Mutating an antibody against an Oceanospirillales cation transporter

The target is a cation transporter from Oceanospirillales, or possibly one domain of it. The site on it spans a short helix, neighbouring strands and their connecting loops.

Target sequence: MNRLEISALEAMTHIDKVTVHSLERMIYQVTLQLDGTTVMLTDAQGKPARFNHTDQIRELLHNARIEKAVMLLPTTFDEMIGRPALTEKTNCEILLGWK

The binder is an antibody Fv, made of heavy and light variable domains, and starts as: VH: QVQLVQSGAEVKKPGSSVKVSCKASGGSFNYLLISWVRQAPGQGLEYLGWIDTRDGNTKYNEKFKGRVTITADKSTSTAYMELSSLRSEDTAVYYCARSLYLRETGKILNFYWGQGTMVTVSS VL: DVVMTQSPLSLPVTLGQPASISCRSSQSLLHSDGDNLLYWFQQRPGQSPRRLIYKGSNRSSGVPDRFSGSGSGTDFTLKISRVEAEDVGVYYCMQFLNYTFTFGQGTKLEIK

Backbone model:
Amino acid sequence: MNRLEISALEAMTHIDKVTVHSLERMIYQVTLQLDGTTVMLTDAQGKPARFNHTDQIRELLHNARIEKAVMLLPTTFDEMIGRPALTEKTNCEILLGWK
Amino acid sequence: QVQLVQSGAEVKKPGSSVKVSCKASGGSFNYLLISWVRQAPGQGLEYLGWIDTRDGNTKYNEKFKGRVTITADKSTSTAYMELSSLRSEDTAVYYCARSLYLRETGKILNFYWGQGTMVTVSS
Amino acid sequence: DVVMTQSPLSLPVTLGQPASISCRSSQSLLHSDGDNLLYWFQQRPGQSPRRLIYKGSNRSSGVPDRFSGSGSGTDFTLKISRVEAEDVGVYYCMQFLNYTFTFGQGTKLEIK
């Protein structure tokens, strides 16, 4: 997995895609697509950076043009009212509208 | 915005050295690969070498090894290329270029060029 | 050493007609993750080069859609579907494999 420390973001002018991975309630990680390459945002120790609100992520990226931003939710459809149980795990993708 | 601004044109005599600067502004100087490429009049692009701004590691084109030295100064966000023992055939426009460098996979991203520096070597 | 060979080196084209430039490398440019480490640059007269295509086939931001890249491994092609007057210049392919940059010789595109 390609990795990019958060401090390198100040060199960014254009980001193809931001994906916010919702791991659990108020825990997010971020991948970016840069020149078609997907990178995981990391802290200074090289571990995946963790965020507890999407506004933190938006502020980090405010200087770059973002072509597409989405949130990936873990899909446990058995927990949704009125939905049939799924035989396969799926992810839900939500547009964030960051432009 | 990240910009690369190079030092001005230079006229040099054979046997001397030239040092061209390349200042990166508008962003972090870390995590960059600063590359140097030259172009003699009417000719193509020729790679000279690069420096990884994170740790100062360099790599040079073997054709120029021993004559070219590339350095970087983090405090001024400036990279330098010095070419020694100049000859008339070293007359060229010298470009710096920057990219983000993903050291773990060896990939470069977001490749941008400076404006170029004309170096003329004449007796 | 990776050798990059372009053809043709001179390409006169009638306005509005297609143009095609070939680039061949002496080694595969395919990275283990499936990316081709091959880039195309355009240099207009009197200007610095600018990137047109990255990873063999992806257009850089702001590059018109009449430009397209294709190919994989050792053989790559840059196409211009309809040449315009502003496309005059020299086109270079470039590789970054084994931590060195190598450029093709350049292809000079002219309006005939």

All structures here are computed, and each change in binding reflects how a model rates the predicted interface, with nothing measured. Residues are numbered sequentially along each chain, not by an antibody scheme. Each step mutates the best design so far, the incumbent, and its mutations are carried forward only if they improve on it.

At the start, heavy Val2, Tyr31 and Arg98 meet the target helix around Ala8 and Ala11. The third heavy-chain binding loop, CDR-H3, lays Leu102 against target Asn2 and Val39, and Leu109 against target Leu34. Target Asp35 receives a salt bridge from light Arg51, packing from light Tyr54 and a hydrogen bond from the backbone of heavy Asn110.

Step 1 is heavy Leu32→His + light Asp35→Ser. The leucine only grazes target Ala11, as the aspartate does target Thr37. Predicted affinity after these mutations stands below that of the incumbent. The variant cannot be placed reliably on the target, so there are no new contacts to explain the loss.

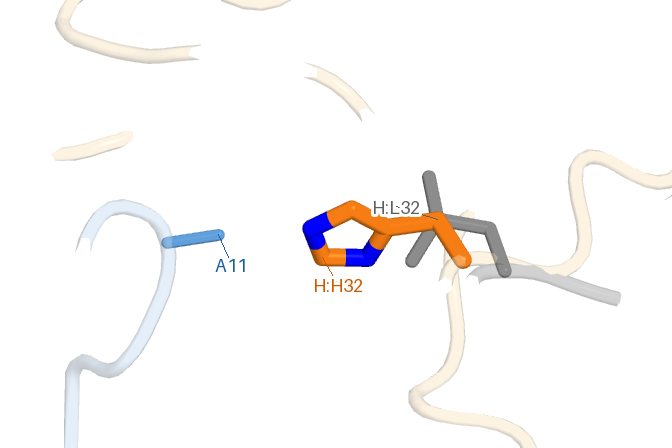
Heavy Leu32→His beside target Ala11, with the old side chain in gray, the new one in orange and the target in blue. Dashes in these pictures mark polar contacts in a single prediction; the text counts only contacts that most of the models share.

Step 2 is heavy Leu102→Ile + light His31→Asn. The leucine rests on target Asn2 and Val39, while the histidine has no consistent contact. Under this variant, interaction with the target is predicted to be disfavoured. No dependable binding arrangement emerges. Isoleucine branches closer to the backbone than leucine and may fit less well, though the light mutation could also be responsible.

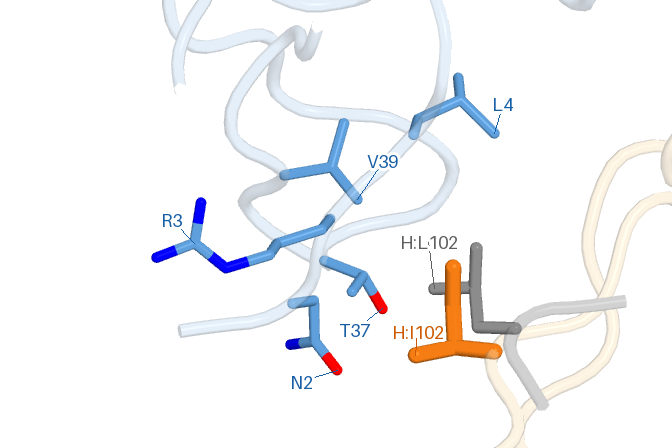
Heavy Leu102→Ile near target Asn2, Leu4 and Val39.

Step 3 is heavy Arg98→Ile + heavy Leu102→Ser. The arginine hydrogen-bonds to the backbone of target Ala11, and the leucine covers target Asn2 and Val39. The expected effect on affinity is detrimental. The modelled complex is too uncertain to read, but isoleucine's side chain cannot hydrogen-bond and serine offers little nonpolar surface, so either could cost binding.

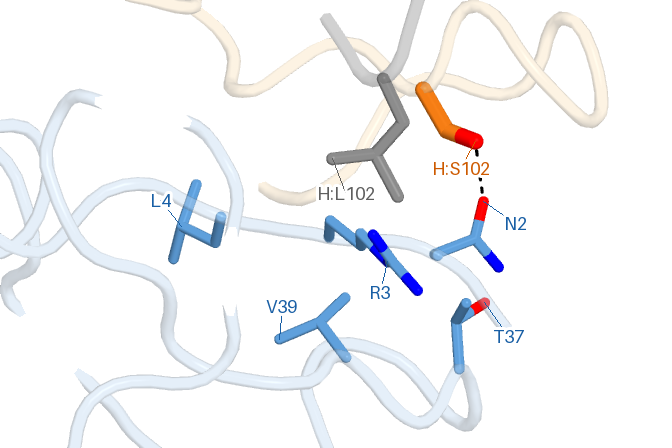
Heavy Leu102→Ser with target Asn2, Thr37 and Val39.

Step 4 is heavy Tyr31→Lys + light Asp35→Thr. The tyrosine hydrogen-bonds to target Glu5 and lies against it and Ala8; the aspartate brushes target Thr37. Affinity after this pair is computed to fall below the incumbent's. The placement is again unreliable, so it is only a guess that a flexible lysine poorly replaces the flat ring.

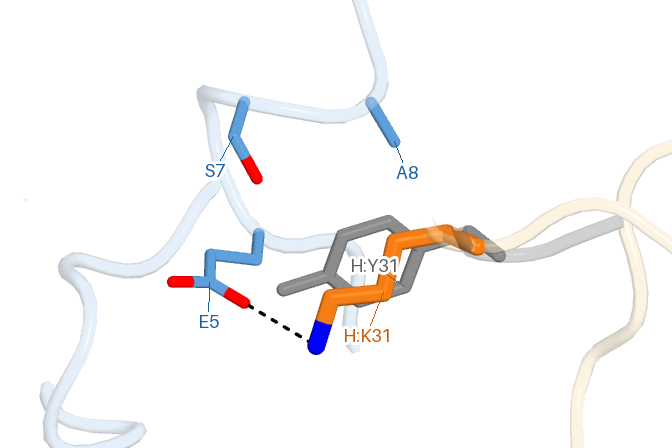
Heavy Tyr31→Lys beside target Glu5, Ser7 and Ala8.

Step 5 is heavy Leu32→Val + heavy Leu102→Val, shortening one side chain that skims target Ala11 and another that meets target Asn2 and Val39. Under this variant, the modelled interaction is disfavoured, with no trustworthy geometry. Isoleucine, serine and valine at heavy 102 have now all appeared in losing pairs. That suggests leucine's reach and shape matter, although none was tested alone.

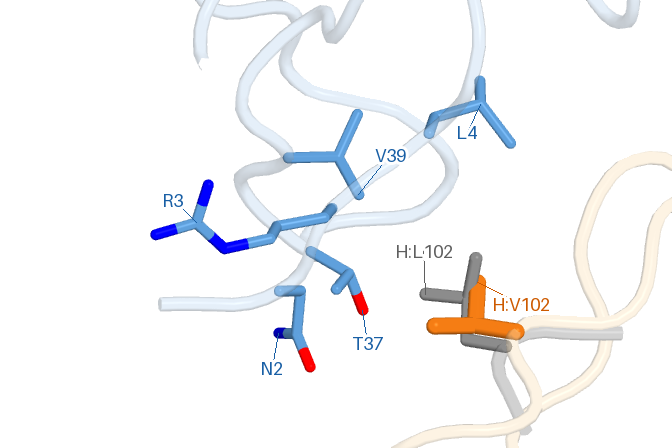
Heavy Leu102→Val facing target Asn2, Leu4 and Val39.

Step 6 is heavy Asn110→Gln, at the CDR-H3 position whose backbone bonds to target Asp35. The predicted effect on affinity is beneficial, and the variant becomes the incumbent. Glutamine keeps that bond and adds one to the backbone of target His14. Its extra methylene probably brings the same amide group within reach of a new partner.

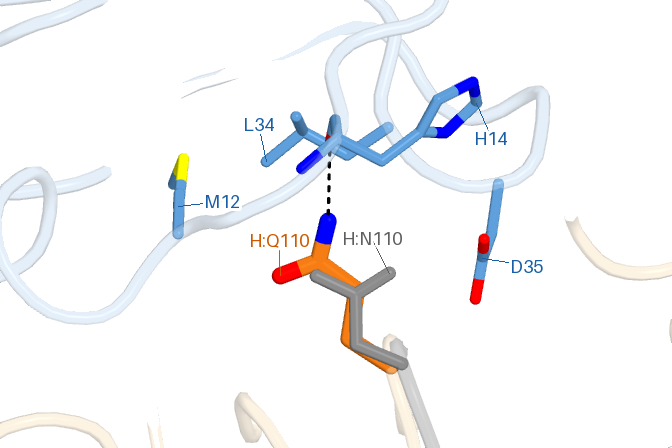
Heavy Asn110→Gln among target Met12, His14, Leu34 and Asp35.

Step 7 is light Tyr54→Ile + light Ser60→Asp. The framework tyrosine leans on target Asp35, and the serine has no regular partner. Modelled affinity after these mutations stands above the incumbent's, so both are kept. Isoleucine still meets target Asp35, the new aspartate makes no lasting contact, and heavy Thr105 settles against target Asn2. A smaller residue at light 54 may let the interface seat better, but the contacts do not clearly explain the gain.

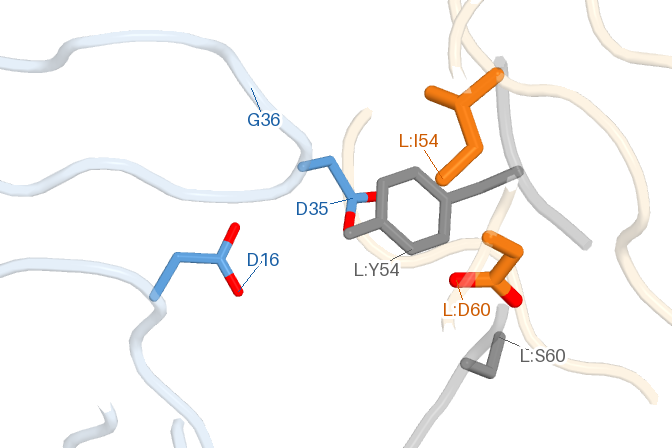
Light Tyr54→Ile + light Ser60→Asp near target Asp16, Asp35 and Gly36.

Step 8 is heavy Ser28→Thr + heavy Glu104→Gly. The serine lies against target Glu10, their backbones hydrogen-bonded, and the glutamate just reaches target Arg3. Under this variant, interaction is expected to be disfavoured. Threonine touches target Glu10 and Ala11 but lacks the backbone bond, glycine makes no stable contact, and heavy Thr105 lets go of target Asn2. Threonine's branch may displace the backbone, or glycine may loosen CDR-H3.

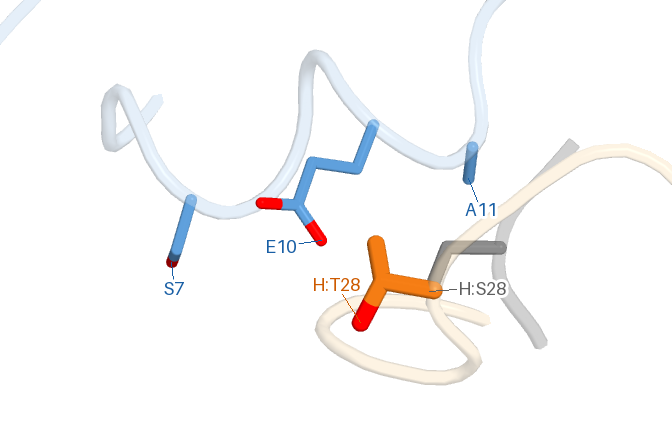
Heavy Ser28→Thr beside target Ser7, Glu10 and Ala11.

Step 9 is heavy Tyr31→Thr + heavy Leu109→Val. The tyrosine now rests on target Ser7 and Ala8, hydrogen-bonding to the former, while the leucine meets target Leu34 and Thr37. No effect on affinity is expected, and the incumbent stays. Threonine keeps the packing without the bond, and valine contacts target Leu34 and Asp35. New contacts from heavy Val2 to target Ala11 and from heavy Glu104 to the backbone of target Arg3 may offset the losses.

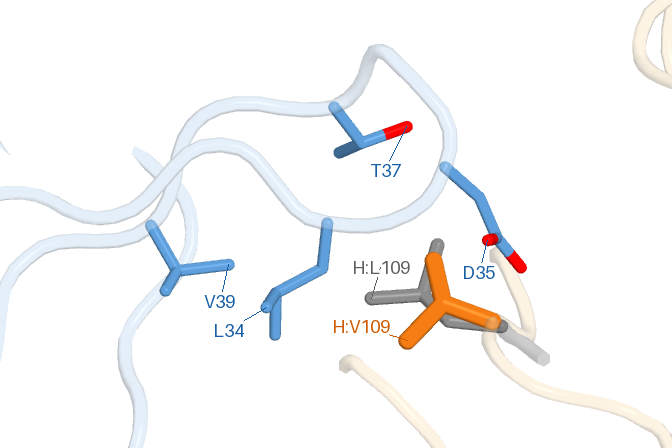
Heavy Leu109→Val with target Leu34, Asp35, Thr37 and Val39.

Step 10 is heavy Gly27→Gln + heavy Arg98→Tyr. The glycine skims target Glu10 and Ala11, and the arginine bonds to the latter's backbone. Predicted affinity stands about level with that of the incumbent, which remains. Tyrosine preserves the bond, suggesting that heavy 98 can manage without a charge. Heavy Gln27 and Gln1 bond to target Glu10 through their backbones and packing on target Ala11 grows, but heavy Gln110 loses its bond to target His14 and heavy Leu109 leaves target Thr37. These changes plausibly cancel.

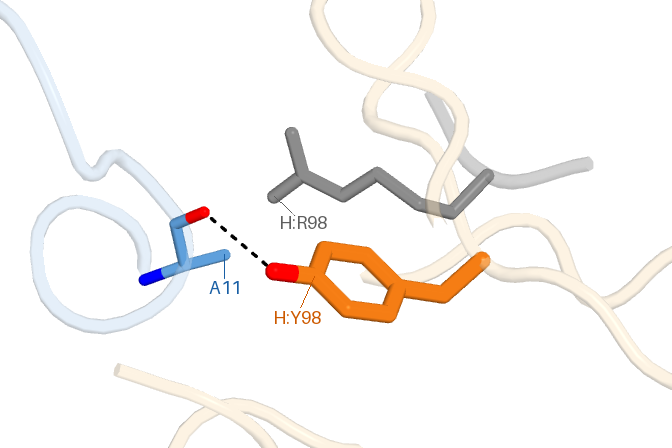
Heavy Arg98→Tyr next to target Ala11.

Step 11 is heavy Lys107→Ser + light Lys55→His. The heavy lysine grazes target Asn2 and Thr37; the light one hydrogen-bonds to the backbone of target Gly36. Under this variant, interaction is computed to be disfavoured. Serine has no persistent contact, and histidine loses the bond, merely brushing target Thr37. Light Asp60 also comes close to target Asp35. The lost bond and like-charge repulsion may outweigh new packing by heavy Val2 and Leu109.

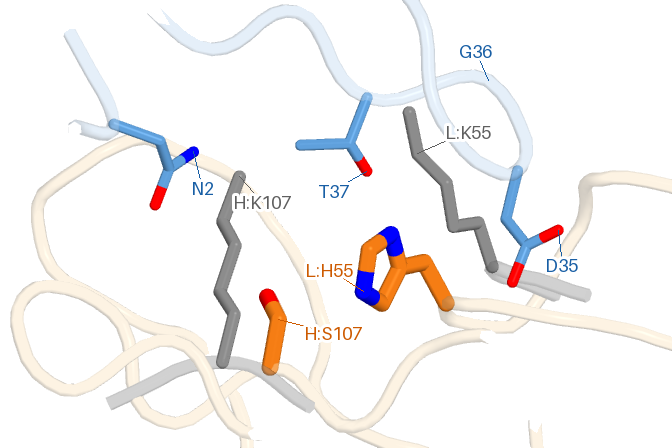
Light Lys55→His + heavy Lys107→Ser around target Asn2, Asp35, Gly36 and Thr37.

Step 12 is heavy Leu100→Tyr + light Asp33→Asn. The leucine makes glancing contact with target Met12 and Leu34, as the aspartate does with target Asn2. The modelled effect on affinity is beneficial, and both mutations are carried forward. Tyrosine nestles against target Leu4, Ala8 and Met12, while asparagine has no regular contact. The binder shifts: heavy Ser28 and Asn30 bond to target Glu10 and heavy Val2 meets target Thr13, at the expense of some CDR-H3 contacts with target Asn2 and Thr37. The ring may fill a nonpolar patch better, though its contribution cannot be separated from the light mutation's.

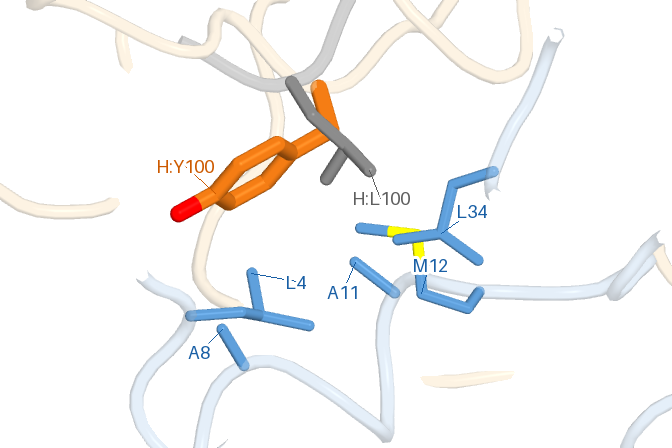
Heavy Leu100→Tyr among target Leu4, Ala8, Ala11, Met12 and Leu34.

Step 13 is heavy Ile108→Ala + light Ile54→Tyr. Both isoleucines touch target Asp35, the heavy one only faintly. Predicted affinity after this pair stands far below the incumbent's, and no credible complex emerges. The starting design accommodated tyrosine at light 54, so perhaps the shifted interface no longer does, or heavy Ile108 supports the shape of its loop.

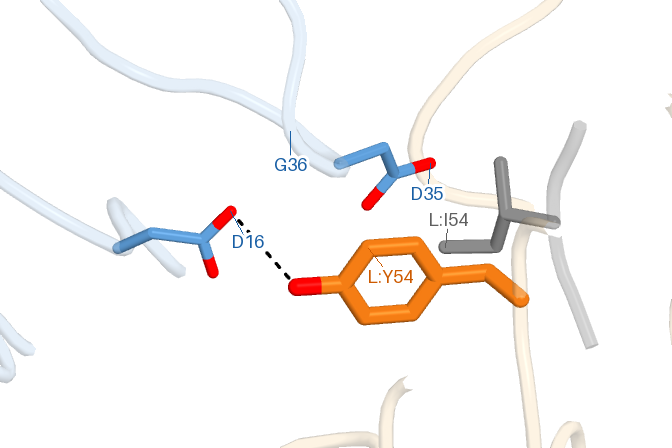
Light Ile54→Tyr near target Asp16, Asp35 and Gly36.

Step 14 is heavy Tyr101→Leu + heavy Lys107→Tyr. The old tyrosine has no consistent target contact, and the lysine lies along target Thr37. Under this variant, interaction is predicted to be favoured, making it the incumbent. Leucine likewise finds no partner, the new tyrosine rests on target Thr37, and light Lys55 gains a hydrogen bond to that threonine. A ring may cover this spot better than lysine or the serine tried earlier, though the leucine could help indirectly.

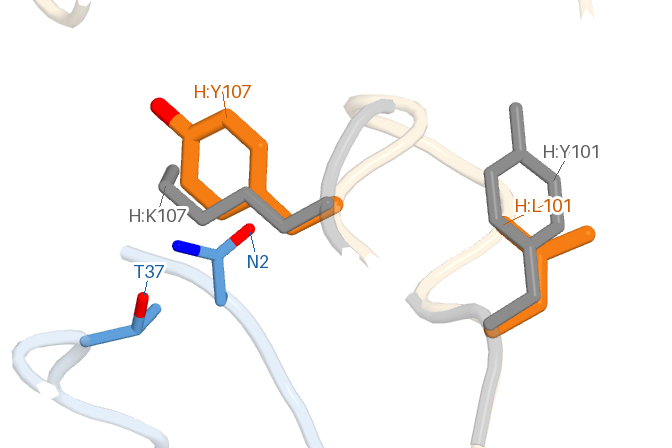
Heavy Lys107→Tyr + heavy Tyr101→Leu with target Asn2 and Thr37.

Step 15 is heavy Asn57→Thr, at a CDR-H2 position with no stable target contact. No effect on affinity is expected, and the incumbent stays. Threonine also sits away from the target, which probably explains the indifference.

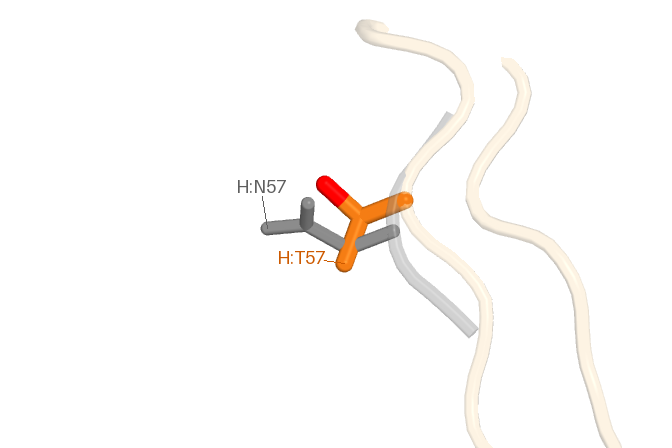
Heavy Asn57→Thr, with no target residue near enough to draw.

The best design is the one from step 14, predicted to bind far better than the start. It carries heavy Leu100→Tyr + Tyr101→Leu + Lys107→Tyr + Asn110→Gln and light Asp33→Asn + Tyr54→Ile + Ser60→Asp.

Final sequence: VH: QVQLVQSGAEVKKPGSSVKVSCKASGGSFNYLLISWVRQAPGQGLEYLGWIDTRDGNTKYNEKFKGRVTITADKSTSTAYMELSSLRSEDTAVYYCARSYLLRETGYILQFYWGQGTMVTVSS VL: DVVMTQSPLSLPVTLGQPASISCRSSQSLLHSNGDNLLYWFQQRPGQSPRRLIIKGSNRDSGVPDRFSGSGSGTDFTLKISRVEAEDVGVYYCMQFLNYTFTFGQGTKLEIK

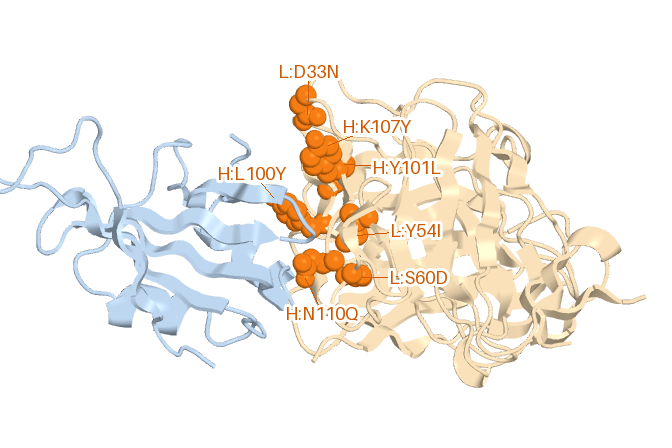
The whole final complex, with the target pale blue, the binder pale orange and side chains that differ from the start as orange spheres.

Against this target, the predictions favour a CDR-H3 rich in aromatic and nonpolar side chains: heavy Tyr100 on target Leu4, Ala8, Ala11 and Met12, heavy Leu102 on target Asn2 and Val39, heavy Tyr107 on target Thr37, and leucine or perhaps valine at heavy 109 on target Leu34.

Around that core they favour polar groups with enough reach. Heavy Gln110, the only gain isolated to one mutation, ends up hydrogen-bonding to target Thr13, His14 and Asp35, with heavy Tyr112 also bonding to the first two. The target helix takes hydrogen bonds from heavy Ser28, Asn30, Tyr31 and a donor at heavy 98. The target stretch from Asp35 to Thr37 suits positively charged light Arg51 and Lys55, with isoleucine at light 54.

The predictions argue against shortening or reshaping heavy Leu102, giving up light Lys55, putting lysine at heavy 31, or trimming heavy Glu104 or Ile108. Each of these warnings comes from paired mutations, so the individual culprit remains uncertain.